Student: A tyrosine on a helix of profilin, an actin-binding protein, here from Sordariomyceta, faces this nanobody. These are the sequences, each numbered sequentially rather than by an antibody scheme.

Target: MKNLASILNATGAAVDKAHAEGVHVNSERYVVTKIDERSMYCRQGKTGIVVVKTKQAILVGHYPEHVQAGNAAQTVEALADYLIKVGY

Starting binder: QVQLVESGGGLVQAGGSLRLSCAASGFTFPPLGSAWYRQAPGKEREWVAAIVEIFGDIKYADSVKGRFTISRDNAKNTVYLQMNSLKPEDTAVYYCYVISLGEYWGQGTQVTVSA

The predicted pose of the binder on its target:
């Protein structure tokens, strides 16, 4: 499986490719809806994945159809902020 | 709907102790993370103690290490903060914080430590 951290640390050309072509997780293609230096959000229909990097961890949250993408993103981002504050 | 209700604050002399409670409803314990924050007059809110449930770890701010103990009772859906050896600089409104599906804050409980 590709290292999701390498995608988050990628330069502009690799980021552009991810936006245009999507990313693969467990051989399934997801549409990228956001990438920045610490976060990547991607969707497959009504489900999706939120990836957020901290100092010592990479958080990967998969959300099912009944969870709003925005709520999932807020939760993982808030968890990342909380972990960073306490030293992770 | 998740609700957090803090209790146990009050007035105490320096060197004294207080135990804060945060009763949670609306979700199954444990959350992904829980913490106590505080806000002194004229200052920004700061974290003081945390249970990092996803890693099974407990962390404290340097200013409270050795004096404060955070704990959890899953049967009562409650997070506690045992505060010992209190100092006037610990005076603040203390807020319970929980992260689960979303972030949740209590309304706060006042702790006042007199010299």
């Amino acid at each position: 499986m590709k290292n999701l951290a390498s995608i988050l640390n990628a330069t502009g050309a690799a980021v552009d490719k991810a936006h245009a072509e999507g990313v693969h997780v467990n051989s399934e293609r997801y549409v990228v809806t956001k990438i920045d230096e610490r976060s990547m959000y991607c969707r497959q229909g009504k489900t999706g994945i939120v990836v957020v990097k901290t100092k010592q961890a990479i958080l990967v949250g998969h959300y099912p159809e009944h969870v709003q993408a925005g709520n999932a993103a807020q939760t993982v981002e808030a968890l990342a902020d909380y972990l960073i504050k306490v030293g992770y | 709907q998740v609700q957090l209700v803090e209790s146990g604050g009050g007035l105490v002399q320096a060197g004294g102790s207080l135990r804060l409670s945060c009763a949670a409803s609306g979700f199954t314990f444990p959350p992904l993370g829980s913490a106590w924050y505080r806000q002194a007059p004229g200052k920004e809110r700061e974290w003081v103690a945390a249970i990092v449930e996803i890693f099974g770890d407990i962390k404290y701010a340097d200013s409270v290490k050795g004096r404060f103990t955070i704990s959890r009772d899953n049967a009562k859906n409650t997070v506690y903060l045992q505060m010992n050896s209190l100092k006037p600089e610990d005076t603040a409104v203390y807020y319970c914080y929980v992260i689960s599906l979303g972030e949740y804050w209590g309304q706060g409980t006042q702790v006042t430590v007199s010299a």

Tutor: That tyrosine is the target's Y82, which meets all three of the binder's CDR loops. Every structure and outcome here is computed, not measured.

Student: If we introduce V52K in the binder's CDR2, should we expect improvement?

Tutor: No, expect a steep decline. Valine rests against the target's Y82 and Y88, whereas lysine yields no reliable pose. A long, charged side chain probably fits poorly between those rings.

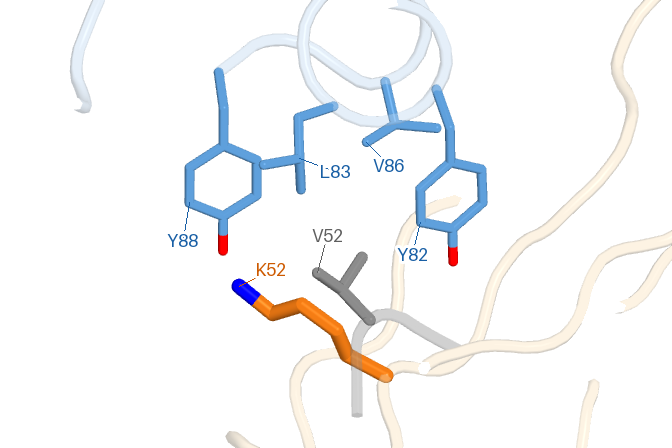
V52K is overlaid on the earlier pose near Y82, L83, V86 and Y88, with the old side chain gray, the new orange and target residues blue. Each close-up shows one of several predicted models, with close polar atoms joined by dashes; the text follows the consensus of the predictions, so the two can differ.

Student: How does D57S, also in CDR2, rank against the current lead?

Tutor: Level, by prediction. Serine keeps aspartate's hydrogen bond to the target's Y88 but gives up the packing, so charge seems unnecessary here.

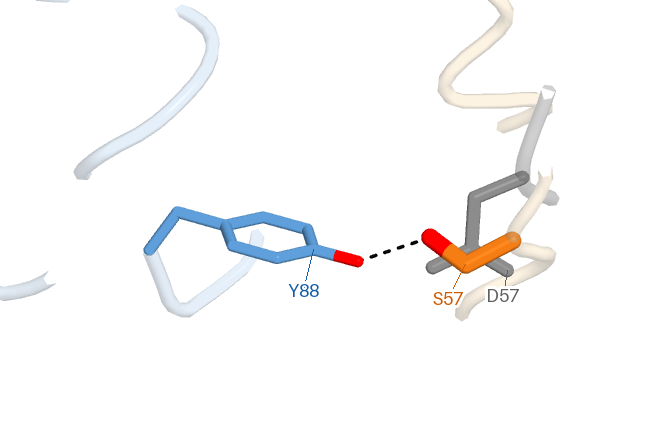
D57S is shown beside the target's Y88.

Student: Do I99L and G102R together, in CDR3, improve or spoil binding?

Tutor: They seem to do neither in the model. Leucine covers the target's A78 and L79 as isoleucine does. The backbone hydrogen bond to the target's T75 passes from binder position 102 to L101, while arginine only grazes the target's N71.

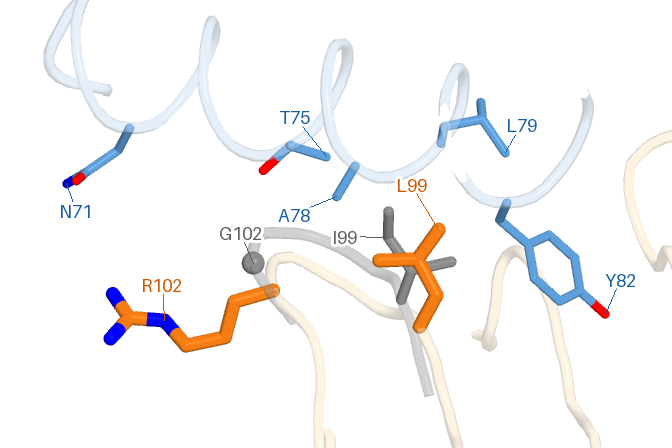
I99L and G102R are shown with the target's N71, T75, A78, L79 and Y82.

Student: Does F55I in CDR2 weaken or strengthen the grip?

Tutor: The predicted grip is essentially unchanged. Isoleucine still lies against the target's L83 and Y88, although the binder's V52 loses Y88 and its I54 loses L83. A nonpolar side chain without a ring apparently suffices.

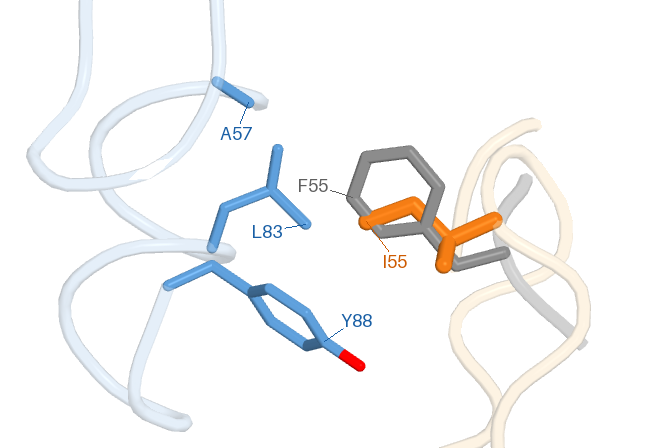
F55I is shown with the target's A57, L83 and Y88.

Student: Say what pairing D57S with I99L does to the interaction.

Tutor: Nothing notable is predicted. Serine preserves the hydrogen bond to the target's Y88, and leucine the contact with A78 and L79. The starting design remains the current lead.

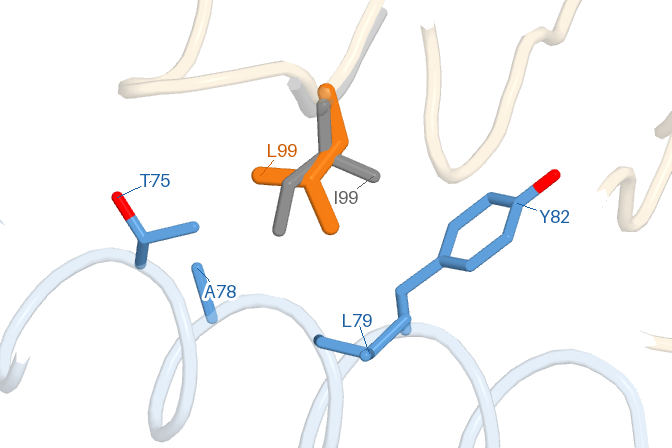
I99L is shown with the target's T75, A78, L79 and Y82.

Student: Should we expect improvement from F29S in CDR1?

Tutor: Yes, improvement is expected, and this becomes the current lead. Neither phenylalanine nor serine touches the target consistently, so the contacts do not explain the gain.

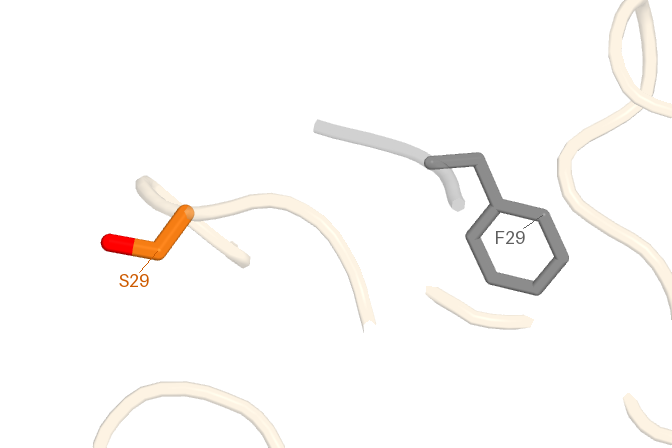
F29S is shown with the old binder overlaid on the new pose and no target residue close enough to draw.

Student: Where does V52A rank?

Tutor: Below the current lead in predicted binding. Alanine only brushes the target's Y82, L83 and Y88, probably leaving space that valine fills. The binder's A50 picks up the target's V86 as K59 loses it, and D57 settles against Y88, without making up the difference.

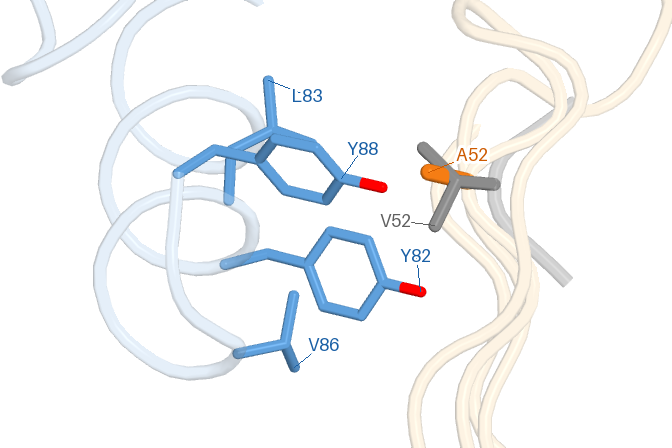
V52A is shown with the target's Y82, L83, V86 and Y88.

Student: Does S34T in CDR1, combined with D57S, help or harm binding?

Tutor: The pair is predicted to help, and both swaps join F29S in the current lead. Position 34 keeps its backbone hydrogen bond to the target's Y82, and 57 its bond to Y88. Threonine's branching might steady the backbone, but S34T is not tested alone, so the credit stays with the pair.

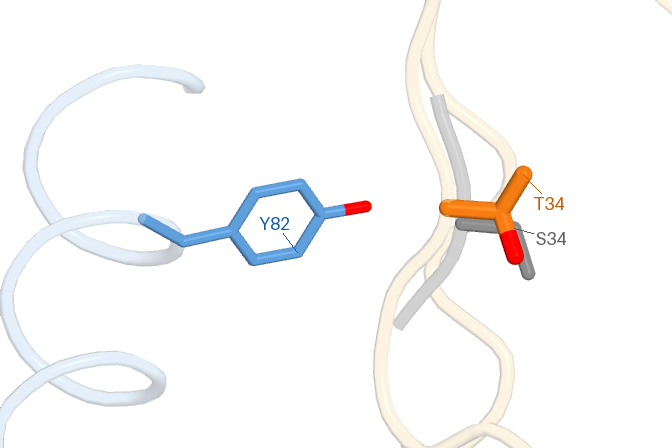
S34T is shown beside the target's Y82.

Student: Does L101R in CDR3 weaken or strengthen the grip?

Tutor: Neither, as modelled. Leucine's contact with the target's V67 goes, and arginine's backbone takes over the T75 hydrogen bond from the binder's G102. The binder's I99 shifts from the target's Y82 to A78. This looks like an even trade.

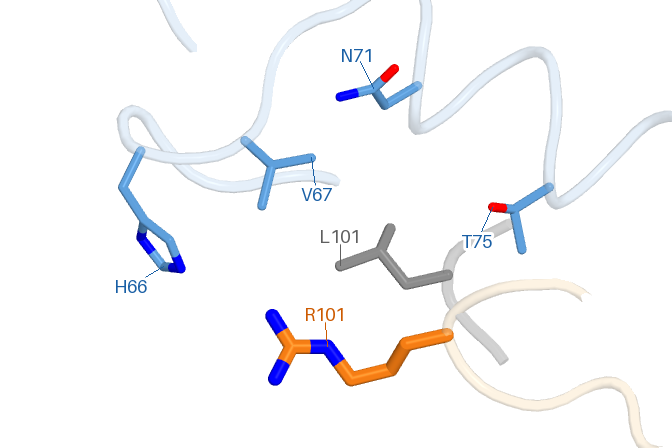
L101R is shown with the target's H66, V67, N71 and T75.

Student: What does I54T in CDR2 do to the interaction?

Tutor: The computed interaction holds. In the current lead, isoleucine only skims the target's L79 and L83, and threonine skims L79, so there seems little to lose.

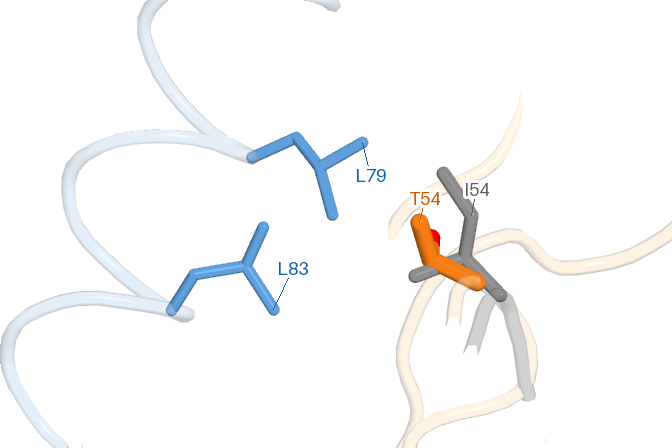
I54T is shown with the target's L79 and L83.

Student: If we introduce G33A in CDR1, should the binder improve?

Tutor: No, expect a decline. Glycine hardly reaches the target's Y82, while alanine presses against it, as the binder's A35 now does too. The binder's I99 also gains the target's A78. More contact need not be better: the methyl may crowd the tyrosine or strain a backbone suited to glycine.

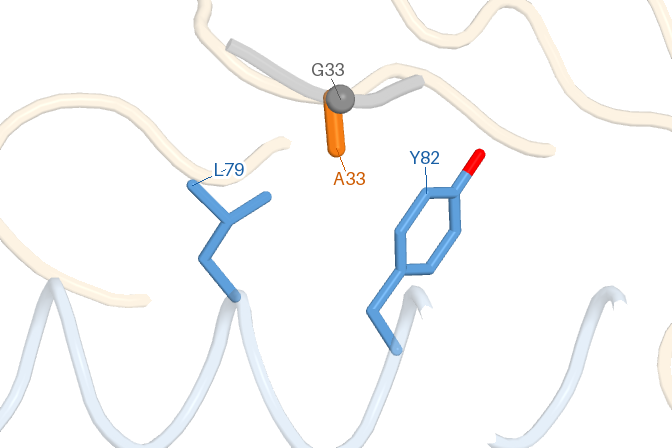
G33A is shown with the target's L79 and Y82.

Student: How does A35M in CDR1, with F55W, rank?

Tutor: Far below the current lead in the prediction. Alanine's light touch on the target's Y82 and phenylalanine's contact with L83 and Y88 give way to no dependable pose. Both swaps add bulk, and either could be responsible.

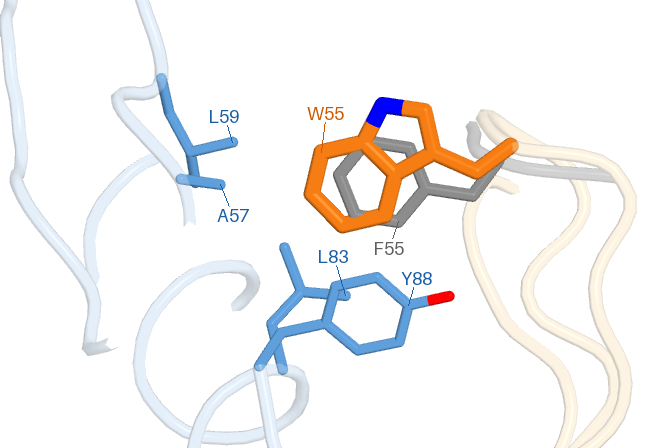
F55W is shown with the target's A57, L59, L83 and Y88.

Student: Does I99V improve or spoil binding?

Tutor: Neither, the model suggests. The shorter valine keeps the target's L79 but loses Y82, and the binder's K59 loses the target's V86. Holding L79 with a similarly branched side chain may be enough.

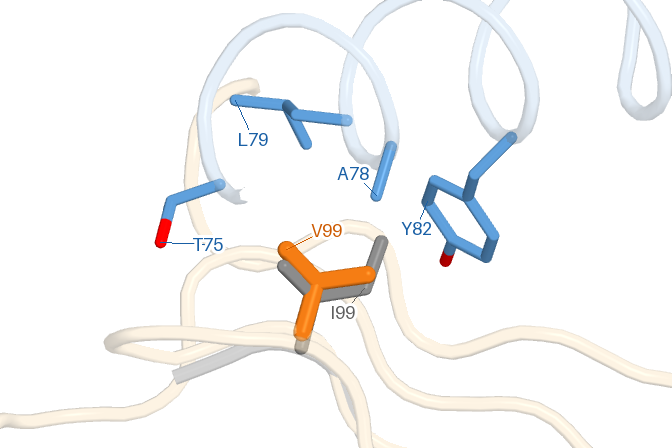
I99V is shown with the target's T75, A78, L79 and Y82.

Student: What happens to the grip with A35Y?

Tutor: It is predicted to weaken greatly. The new ring meets the target's Y82, as does the binder's Y37, but the binder's T34 loses its hydrogen bond to Y82 and A50 its contact there. Framework W47 also loses its bond to the target's K85 backbone. The bulk probably displaces the tyrosine from its seat.

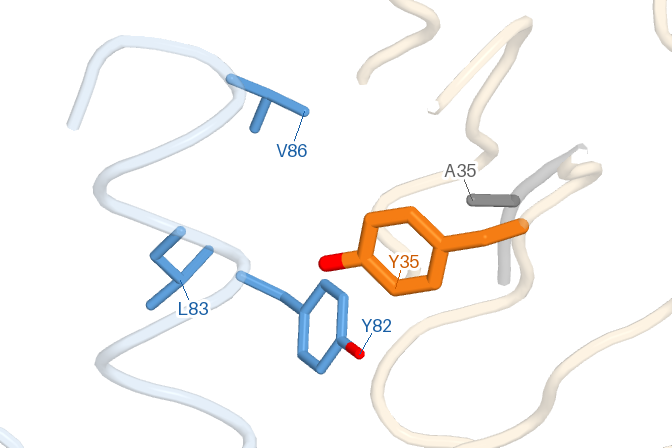
A35Y is shown with the target's Y82, L83 and V86.

Student: Say what F55K does together with E103D in CDR3.

Tutor: They loosen the modelled interaction. Lysine keeps the target's Y88 but loses L83. Aspartate retains A78 and adds a hydrogen bond to the target's Q74, while the binder's W47 loses its K85 bond. Charge beside a nonpolar patch is a plausible cost, but the swaps cannot be separated.

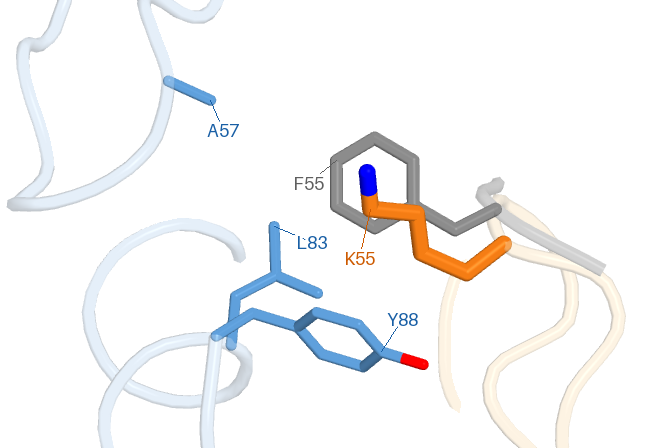
F55K is shown with the target's A57, L83 and Y88.

Student: Should we expect improvement from I99L alone?

Tutor: No, expect a decline. Leucine keeps the target's L79 and trades Y82 for A78. Valine also loses Y82 without penalty, so leucine's different branching may matter more. Any such cost depends on context, since the earlier pairs containing I99L come out level.

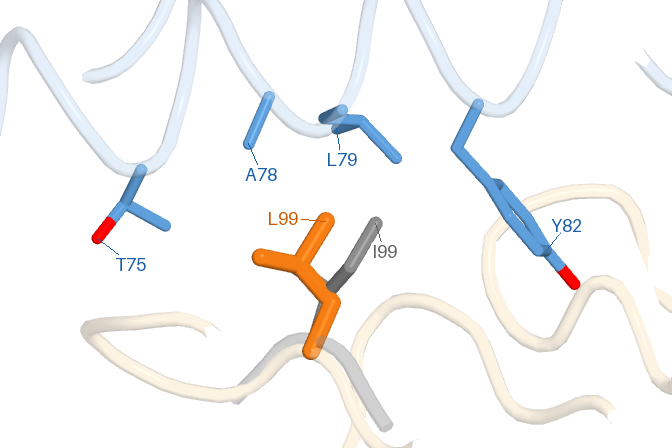
I99L is shown with the target's T75, A78, L79 and Y82.

Student: And how does G102R alone rank?

Tutor: Above the current lead by prediction, so it is kept. Arginine scarcely touches the target's T75, whose hydrogen bond passes to the binder's L101 backbone, and the binder's I99 moves from the target's Y82 to A78. The loop may sit better, but L101R makes similar shifts without a gain, so contacts do not settle the reason.

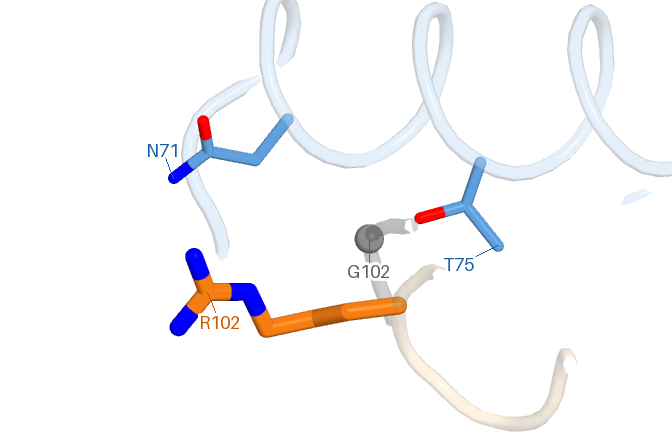
G102R is shown with the target's N71 and T75.

Student: Does V52W improve or spoil binding?

Tutor: It is predicted to spoil it badly. Valine's fit against the target's Y82 and Y88 is replaced by no trustworthy pose. With alanine and lysine also faring worse, this space seems to suit a compact, nonpolar side chain of valine's size.

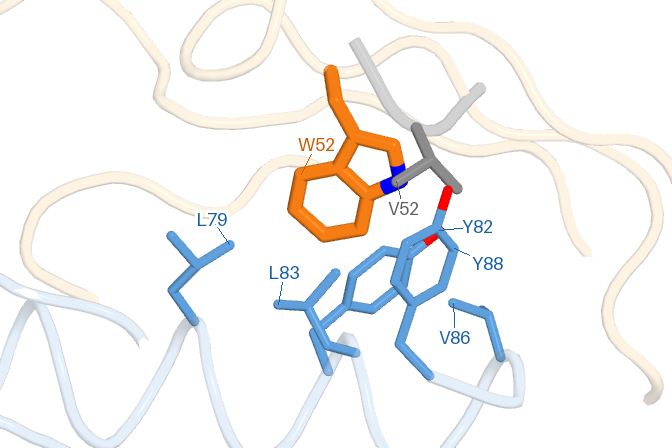
V52W is shown with the target's L79, Y82, L83, V86 and Y88.

Student: Which design is best overall?

Tutor: The one carrying F29S, S34T, D57S and G102R. Its predicted binding ranks far above the start, with moderate confidence in the interface.

Final binder: QVQLVESGGGLVQAGGSLRLSCAASGFTSPPLGTAWYRQAPGKEREWVAAIVEIFGSIKYADSVKGRFTISRDNAKNTVYLQMNSLKPEDTAVYYCYVISLREYWGQGTQVTVSA

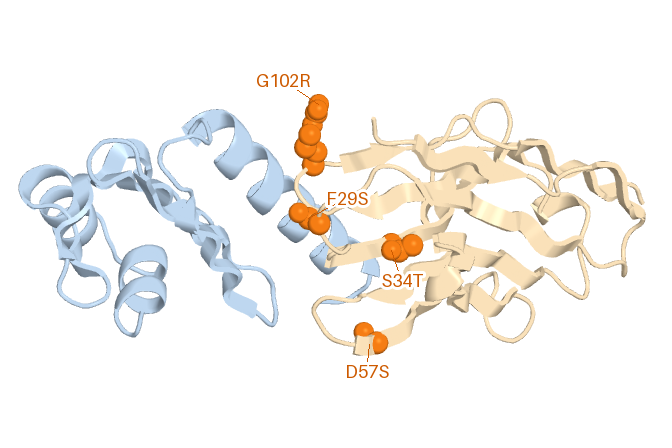
The final complex shows the target in pale blue, the binder in pale orange and side chains that differ from the start as orange spheres.

Student: What does this target want from a binder?

Tutor: The predictions favor a close fit around the target's Y82, with backbone hydrogen bonds from binder positions 34 and 51, packing from A50, V52 and Y97, and room left by G33 and A35. The target's L83 and Y88 suit phenylalanine or isoleucine at binder position 55, and Y88 takes a hydrogen bond from serine or aspartate at 57. The binder's W47 and K59 cover the target's K85, V86 and Y88 between them.

Further along the helix, the models favor isoleucine or valine at binder position 99 against the target's L79, and a CDR3 backbone bond to T75. They prefer serine at binder position 29 and arginine at 102, though neither makes a firm contact. They advise against enlarging 33 or 35, and against shrinking, enlarging or charging V52.